Changing a minibinder against an RBBP9/YdeN family hydrolase

The target was an RBBP9/YdeN family alpha/beta hydrolase from Oxalobacteraceae, possibly one domain of a longer protein, and the binder was a helical miniprotein of 66 residues.

Target sequence: MNQSFNPFRIVILPGLGNSGSRHWQTHWQTHWGQAHPSWRRVEHQEWITPKAEDWIANLQQALDESTMPTILVAHSLACVLTARWALQHSGPVAGAFLVAPSDVDAPGFPEGTSGFKPMPMNRLPFPSMLVASTNDFYASEERSRAFAEAWGSELVVLGARDHIGEAANLGMWPEGMALLERFAAGLTK

Starting binder: MKLDIDSKEYPEAFQALFPFLRAVKEEAKRLVERGDLSAENQEIAEASDEAILDIVAPFLHKLAQQ

Folding the sequences together gives this model.
């Protein structure tokens, strides 16, 4: 098992509400991030009523810390952050692992965010994998397929995994780690 | 009866409900600290804001459809 993902730096991007102690992103950070200084988790000052410009600035700051080729590991609204950041910004991003993108244009998406609408539907300038759930409240499978087509992502649909967040209770999420490992291996070839 | 999901009331209701649910979480933490280790109290005490949003958003959406 390749815990370090050499030569890649890993930048973890939590979504709306941050990722708590039971979230797979936090499990991965705790298990591997403490032993491997190439892992970085982005912090924001506001998690519930975020402004996209603030989140973009924080992502850019994390990318500016290193020239290492970087894999973004994003959940939910952070997938939208990645796509919006890529519209006008650049950095050493070798690829993006995009888990359960939130459809910010859906009628049920929580209010209070600003600058994330409309969904960015532009091709990403780096390889990406989009991991989707068939019963995600925040994005229908059909919408996730549309995002993957627009972004140029490899789409992986996992069946019913809810929003693939803390409430899904995935622990270390061995299924997701295997997907990340396969994605990262494809980047070195 | 339907709630008007397009009004300012939906954002204000969301903003009010979220701090209330955080307060419920803080009370569950106190119960766990006192030794009330029920599975429900432990799960609530450890819930992140992301997990709270997973509860709140579908609930408000269903109310807005009534």
């Amino acid at each position: 098992m390749n815990q370090s993902f050499n030569p890649f730096r890993i930048v973890i991007l939590p979504g709306l509400g941050n990722s708590g102690s039971r979230h797979w992103q936090t499990h991965w950070q705790t298990h591997w991030g403490q032993a491997h200084p190439s892992w970085r988790r982005v912090e924001h000052q506001e998690w519930i009523t975020p402004k996209a410009e603030d989140w973009i600035a924080n992502l850019q700051q994390a990318l500016d810390e290193s020239t290492m080729p970087t894999i973004l590991v994003a959940h939910s609204l952070a997938c939208v952050l990645t796509a919006r950041w890529a519209l006008q910004h650049s950095g050493p991003v070798a690829g993006a692992f995009l888990v359960a993108p939130s459809d910010v244009d859906a009628p049920g998406f929580p209010e209070g965010t600003s600058g994330f609408k409309p969904m960015p539907m532009n091709r990403l300038p780096f390889p990406s994998m989009l991991v989707a759930s068939t019963n995600d409240f925040y994005a229908s499978e059909e919408r996730s397929r549309a995002f993957a087509e627009a972004w140029g992502s490899e789409l992986v649909v996992l069946g019913a995994r809810d929003h693939i967040g803390e409430a899904a209770n995935l622990g270390m999420w061995p299924e997701g780690m295997a997907l990340l490992e396969r994605f990262a291996a494809g980047l070195t070839k | 009866m339907k709630l008007d999901i397009d009004s300012k009331e939906y954002p204000e209701a969301f903003q009010a409900l979220f701090p209330f649910l955080r307060a419920v979480k803080e009370e569950a933490k106190r119960l766990v600290e006192r030794g009330d280790l029920s599975a429900e109290n432990q799960e609530i005490a450890e819930a992140s804001d992301e997990a709270i949003l997973d509860i709140v958003a579908p609930f408000l959406h269903k109310l807005a459809q009534q």

The site on the target was made mostly of loops: L16 through H23, I48, a stretch containing P107, G108, P110 and E111, the aromatic pair F137 and Y138, and H163 and G165. A strand contributed H75, and a helix contributed E166 and A167.

All structures and outcomes described here were computed, and none was measured in an experiment. Each round was compared with the parent sequence, meaning the best design up to that point. The first parent was the starting binder, which the model could not place on the target with confidence.

Round 1. The changes A51I and L53K, both in the binder's third helix, together ranked lower than the parent sequence. One enlarged a small hydrophobic side chain, and the other replaced a hydrophobic side chain with a charged one. Neither parent nor variant had a reliable placement, so there were no contacts to explain the loss or to divide it between the changes. Both were dropped.

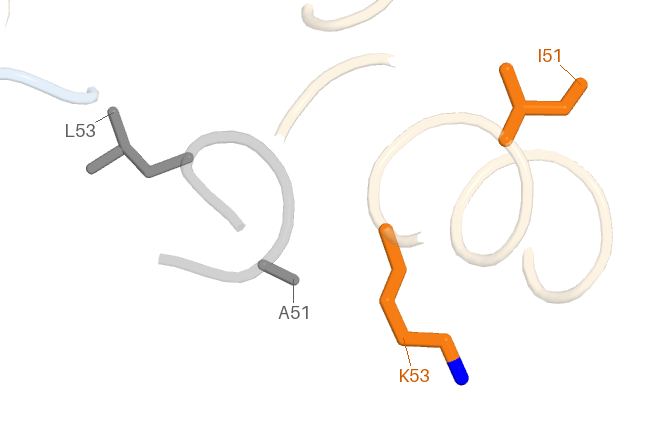
L53K and A51I, with the old binder laid onto the new pose and no target residue near enough to draw; close-ups show old side chains in gray, new ones in orange and target residues in blue. Each close-up shows one of several predicted models, with close polar atoms joined by dashes; some don't hold up in repeat predictions, and the text doesn't count them.

Round 2. With E50I, also in the third helix, the design ranked worse. A flexible acid had become a branched hydrocarbon with no side-chain hydrogen bonding. The binder's position remained uncertain before and after, so no particular interaction could be blamed, and E50 stayed.

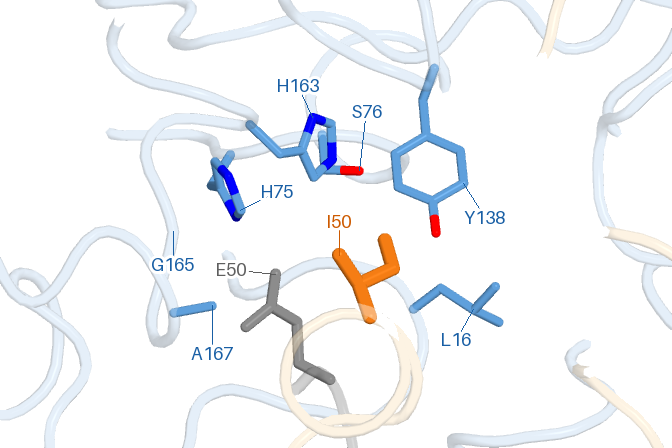
E50I with target residues L16, H75, S76, Y138, H163, G165 and A167.

Round 3. S38T, in the loop before the binder's second helix, was predicted to strengthen binding. The model now placed the binder with confidence, yet T38 itself made no consistent contact with the target. Threonine keeps serine's hydroxyl and adds a methyl group, which may have steadied the loop or the start of the helix, although the contacts did not reveal a mechanism. The variant became the parent sequence.

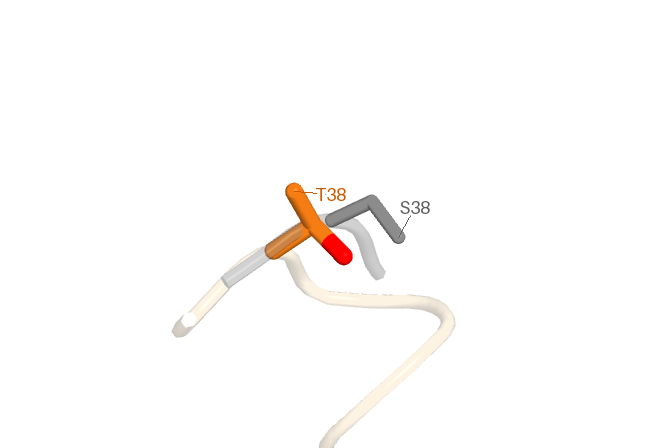
S38T, with no target residue near enough to draw.

Round 4. When A39P in the second helix was combined with Q65S near the binder's C terminus, the modelled interaction got weaker. Neither original residue had held a steady contact with the target, but the variant could no longer be placed reliably. Proline restricts the backbone and might have disturbed the region next to T38, though its effect could not be separated from that of Q65S. Neither change was kept.

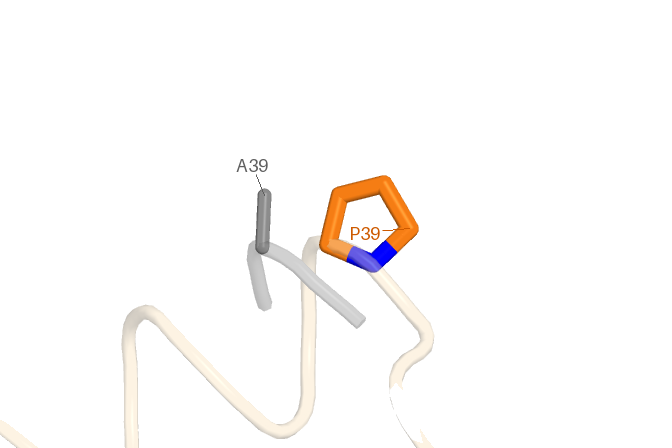
A39P, with no target residue near enough to draw.

Round 5. E43D, in the second helix, left the ranking about where it was. Binder E43 had no persistent target contact in this parent, whereas the shorter D43 formed a salt bridge with target R22. An acid suits a neighbouring arginine, but exposed ion pairs compete with water, which may be why the new contact brought no clear gain. The parent kept E43.

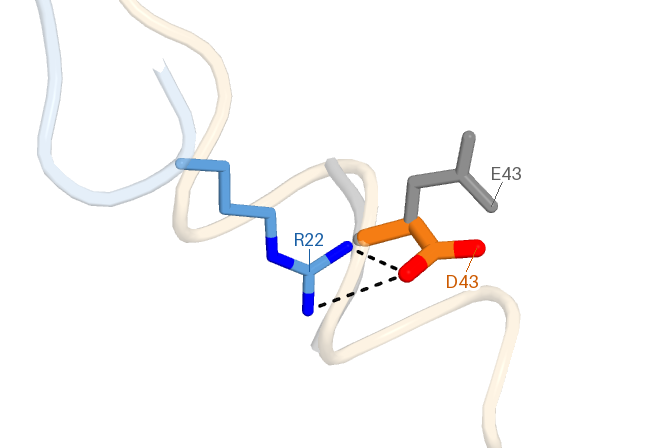
E43D with target R22.

Round 6. The pair E46A and E50N was predicted to weaken binding. In the parent, E46 on the second helix formed a salt bridge with target R22. Binder E50 lay against target G17, shared a backbone-to-backbone hydrogen bond with it, and also hydrogen bonded to the backbone of target E166, despite sitting close to that residue's negative charge. With both acids removed, the binder lost its well-defined placement. Any relief of charge repulsion apparently failed to make up for what was given up, but either change could have been responsible. Both glutamates were retained.

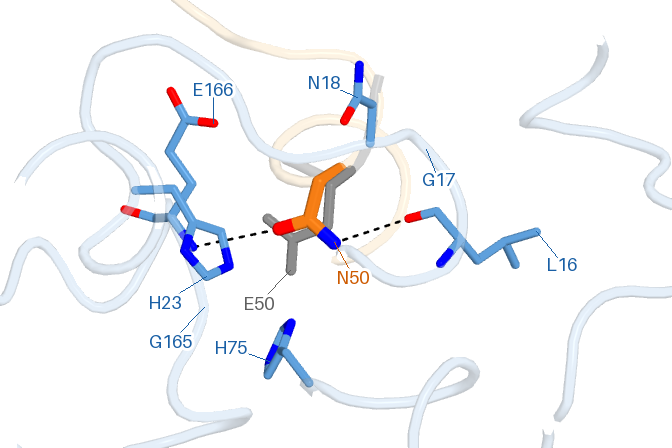
E50N with target residues L16, G17, N18, H23, H75, G165 and E166.

Round 7. A47L, in the loop between the binder's second and third helices, made essentially no difference to the ranking. Alanine had only grazed target E166, and leucine did the same. The extra hydrocarbon seemingly found nothing to bury itself against beside that charged residue, and the parent sequence went on unchanged.

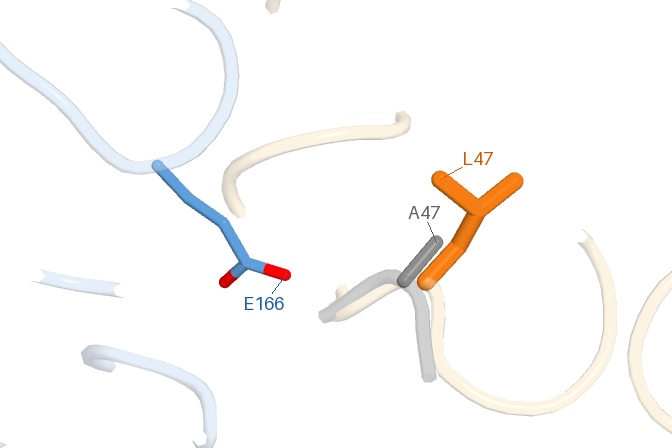
A47L with target E166.

Round 8. The design ranked higher with P58G in the third helix. Proline had rested against target F137, and glycine hardly reached it, but contacts shifted elsewhere. Binder D54 now packed against F137, Q15 gained a hydrogen bond to target E111, and Y10 moved from E111 to target G108, while H61 lost its contact with G108. Proline within a helix lacks the amide hydrogen needed for regular backbone bonding, so removing it plausibly let the helix settle differently on the target. G58 was carried forward.

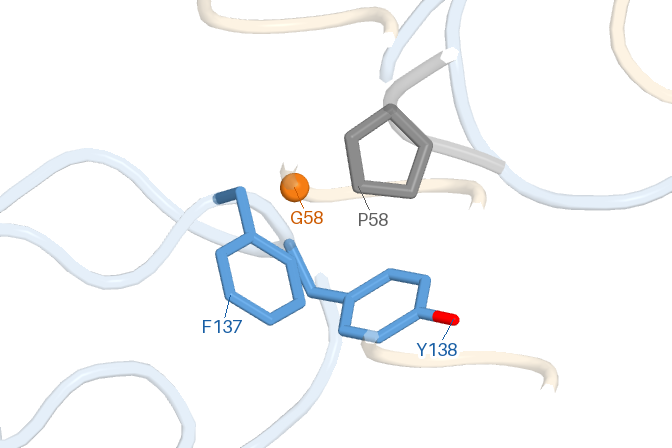
P58G with target residues F137 and Y138.

Round 9. Y10F, in the first helix, made the modelled interaction stronger. Both rings lay against target G108, where the absence of a side chain lets an aromatic group approach the backbone closely. The tyrosine hydroxyl had made no hydrogen bond to the target, so removing it may have spared an unpartnered polar group. Elsewhere, binder L53 lost a backbone hydrogen bond to target Y138, and the contacts alone did not account for the gain. F10 joined the parent sequence.

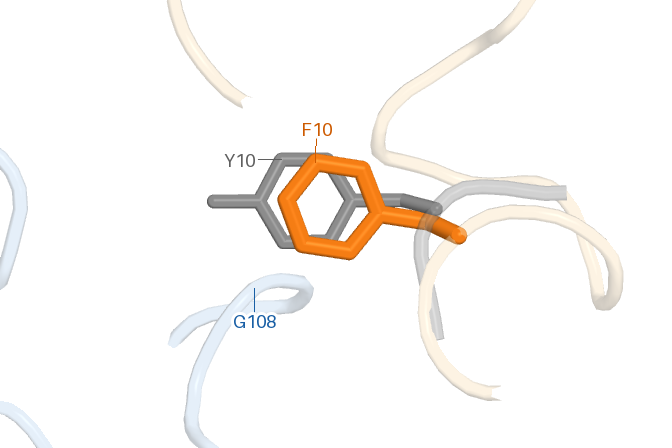
Y10F with target G108.

Round 10. After P11N, at the next position in the first helix, the design ranked about level with its parent. Proline had packed against target E111, whereas asparagine only brushed it. The amide could in principle donate a hydrogen bond to that carboxylate, but none appeared in this model, and the change was not adopted.

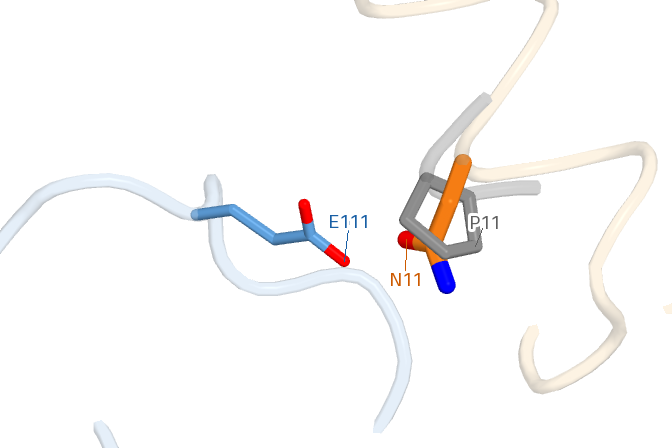
P11N with target E111.

Round 11. F18L and E46R together ranked far lower. Binder F18, in the first helix, had made a hydrophobic contact with target I48, and E46 had both packed and formed a salt bridge with target R22. The variant had no dependable pose. Leucine offered less surface to I48, and arginine would have put a positive charge beside R22. Either could have done the damage, although this was another loss involving removal of the acid at position 46. The parent stood.

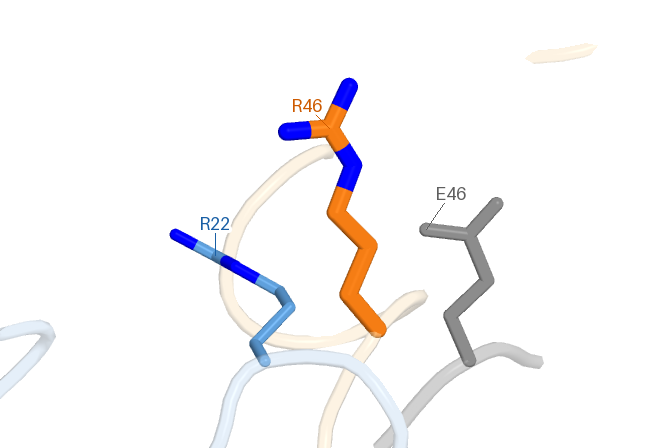
E46R with target R22.

Round 12. K25R and L31K, both in the first helix, produced a design that ranked better. Neither position was in steady contact with the target before or after, so the interface offered no direct explanation. The first change preserved a positive charge and the second added one, perhaps altering the binder's own surface or helix stability. The two were carried forward together, with their separate contributions unknown.

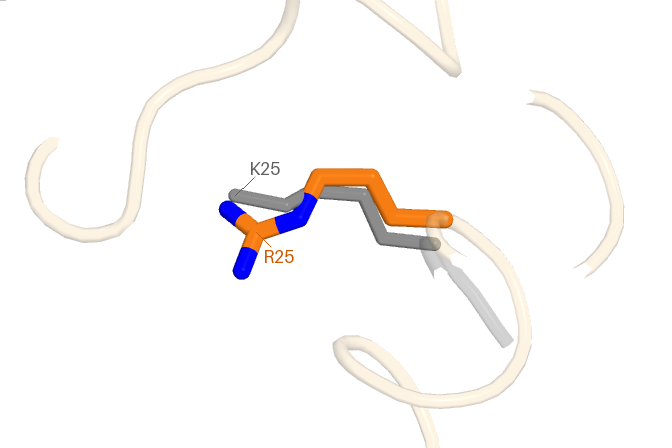
K25R, with no target residue near enough to draw.

Round 13. The modelled interaction got weaker with H61Q, late in the third helix. Histidine had packed against target F137 and hydrogen bonded to its backbone, while glutamine kept only the packing. The rigid imidazole ring probably presented its polar group better, or fitted the aromatic neighbour better, than a flexible amide did. H61 remained.

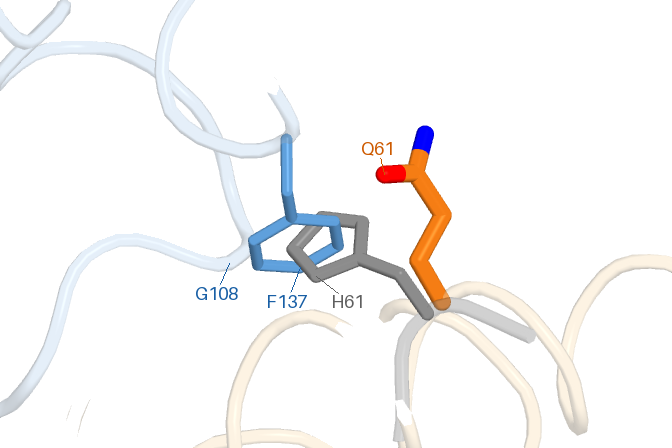
H61Q with target residues G108 and F137.

Round 14. P11N returned alongside P19A, and this combination was predicted to strengthen binding. Where P11 had simply packed against target E111, N11 both packed and formed a hydrogen bond. Binder D6 also gained a contact with target P107. Position 19 had no steady target contact as either residue, but replacing proline with alanine may have regularised the first helix and helped N11 reach its partner. P11N alone had been neutral in an earlier parent and P19A was never tried alone, so the credit stayed with the pair. Both entered the parent sequence.

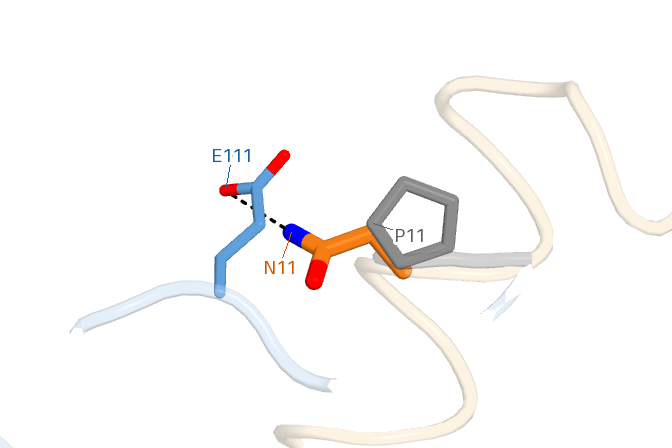
P11N with target E111.

Round 15. With Q42W and E43Y in the second helix, the design ranked far worse. Q42 had no lasting target contact, but in this parent E43 packed against target R22 and formed a salt bridge with it. The variant could not be positioned with confidence. Losing the acid and crowding in two large aromatic rings were both plausible causes, and this round could not distinguish them. Both changes were discarded.

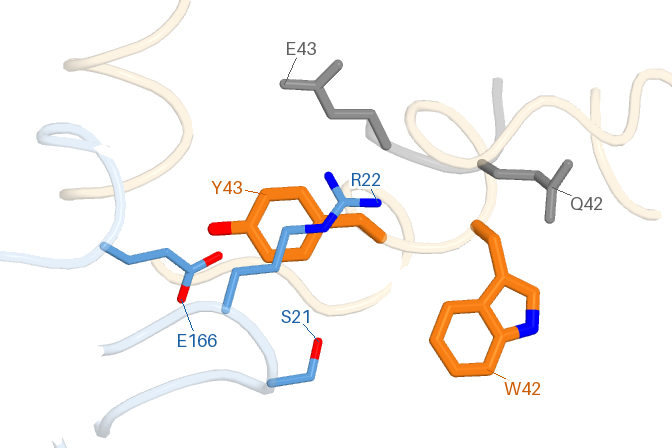
Q42W and E43Y, with the variant laid onto the earlier design's pose, and target residues S21, R22 and E166.

The best design was the one from round 14, carrying Y10F, P11N, P19A, K25R, L31K, S38T and P58G. It ranked far higher than the starting binder and had a confidently predicted interface.

Final binder: MKLDIDSKEFNEAFQALFAFLRAVREEAKRKVERGDLTAENQEIAEASDEAILDIVAGFLHKLAQQ

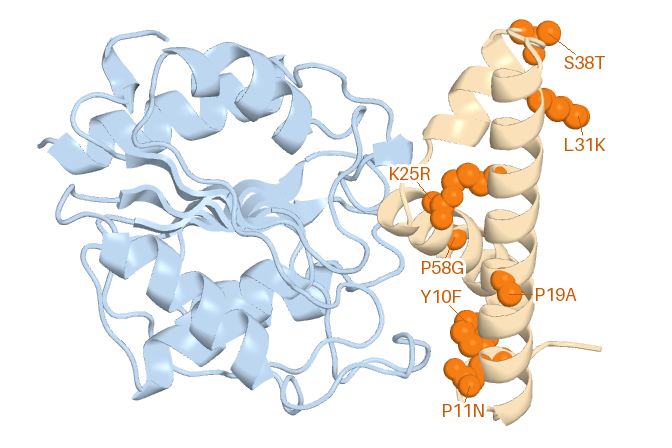
The whole final complex, with the target in pale blue, the binder in pale orange and the side chains that differ from the start as orange spheres.

For this target, the predictions favored a binder whose N-terminal region laid mostly hydrophobic groups along the target's loops. Binder I5 and D6 met target P107, I5 and F10 met G108, F14 met P110, and F18 met I48. Phenylalanine was preferred to tyrosine at position 10, and asparagine at 11, accompanied by alanine at 19, supplied a hydrogen bond to target E111. Opposite target R22, the predictions favored acids at binder positions 43 and 46, with aspartate tolerated at 43.

In the third helix and the loop before it, binder S48 and E50 hydrogen bonded to target E166, A51 packed against it, and D49 and E50 lay against target G17. Binder L53 covered target L16, while D54, A57 and H61 gathered around F137, with D54 also reaching H163 and A57 reaching Y138. Histidine was preferred to glutamine at 61, even though the final model retained only its packing. Most of these positions were never varied alone, so their contacts suggested suitable chemistry without establishing a requirement.

The predictions argued against replacing E50 with isoleucine, and against combinations that removed the acids facing R22 or put lysine at 53. They favored threonine at 38 and glycine over proline at 58, a reminder that residues with little or no target contact could still shape the modelled interaction.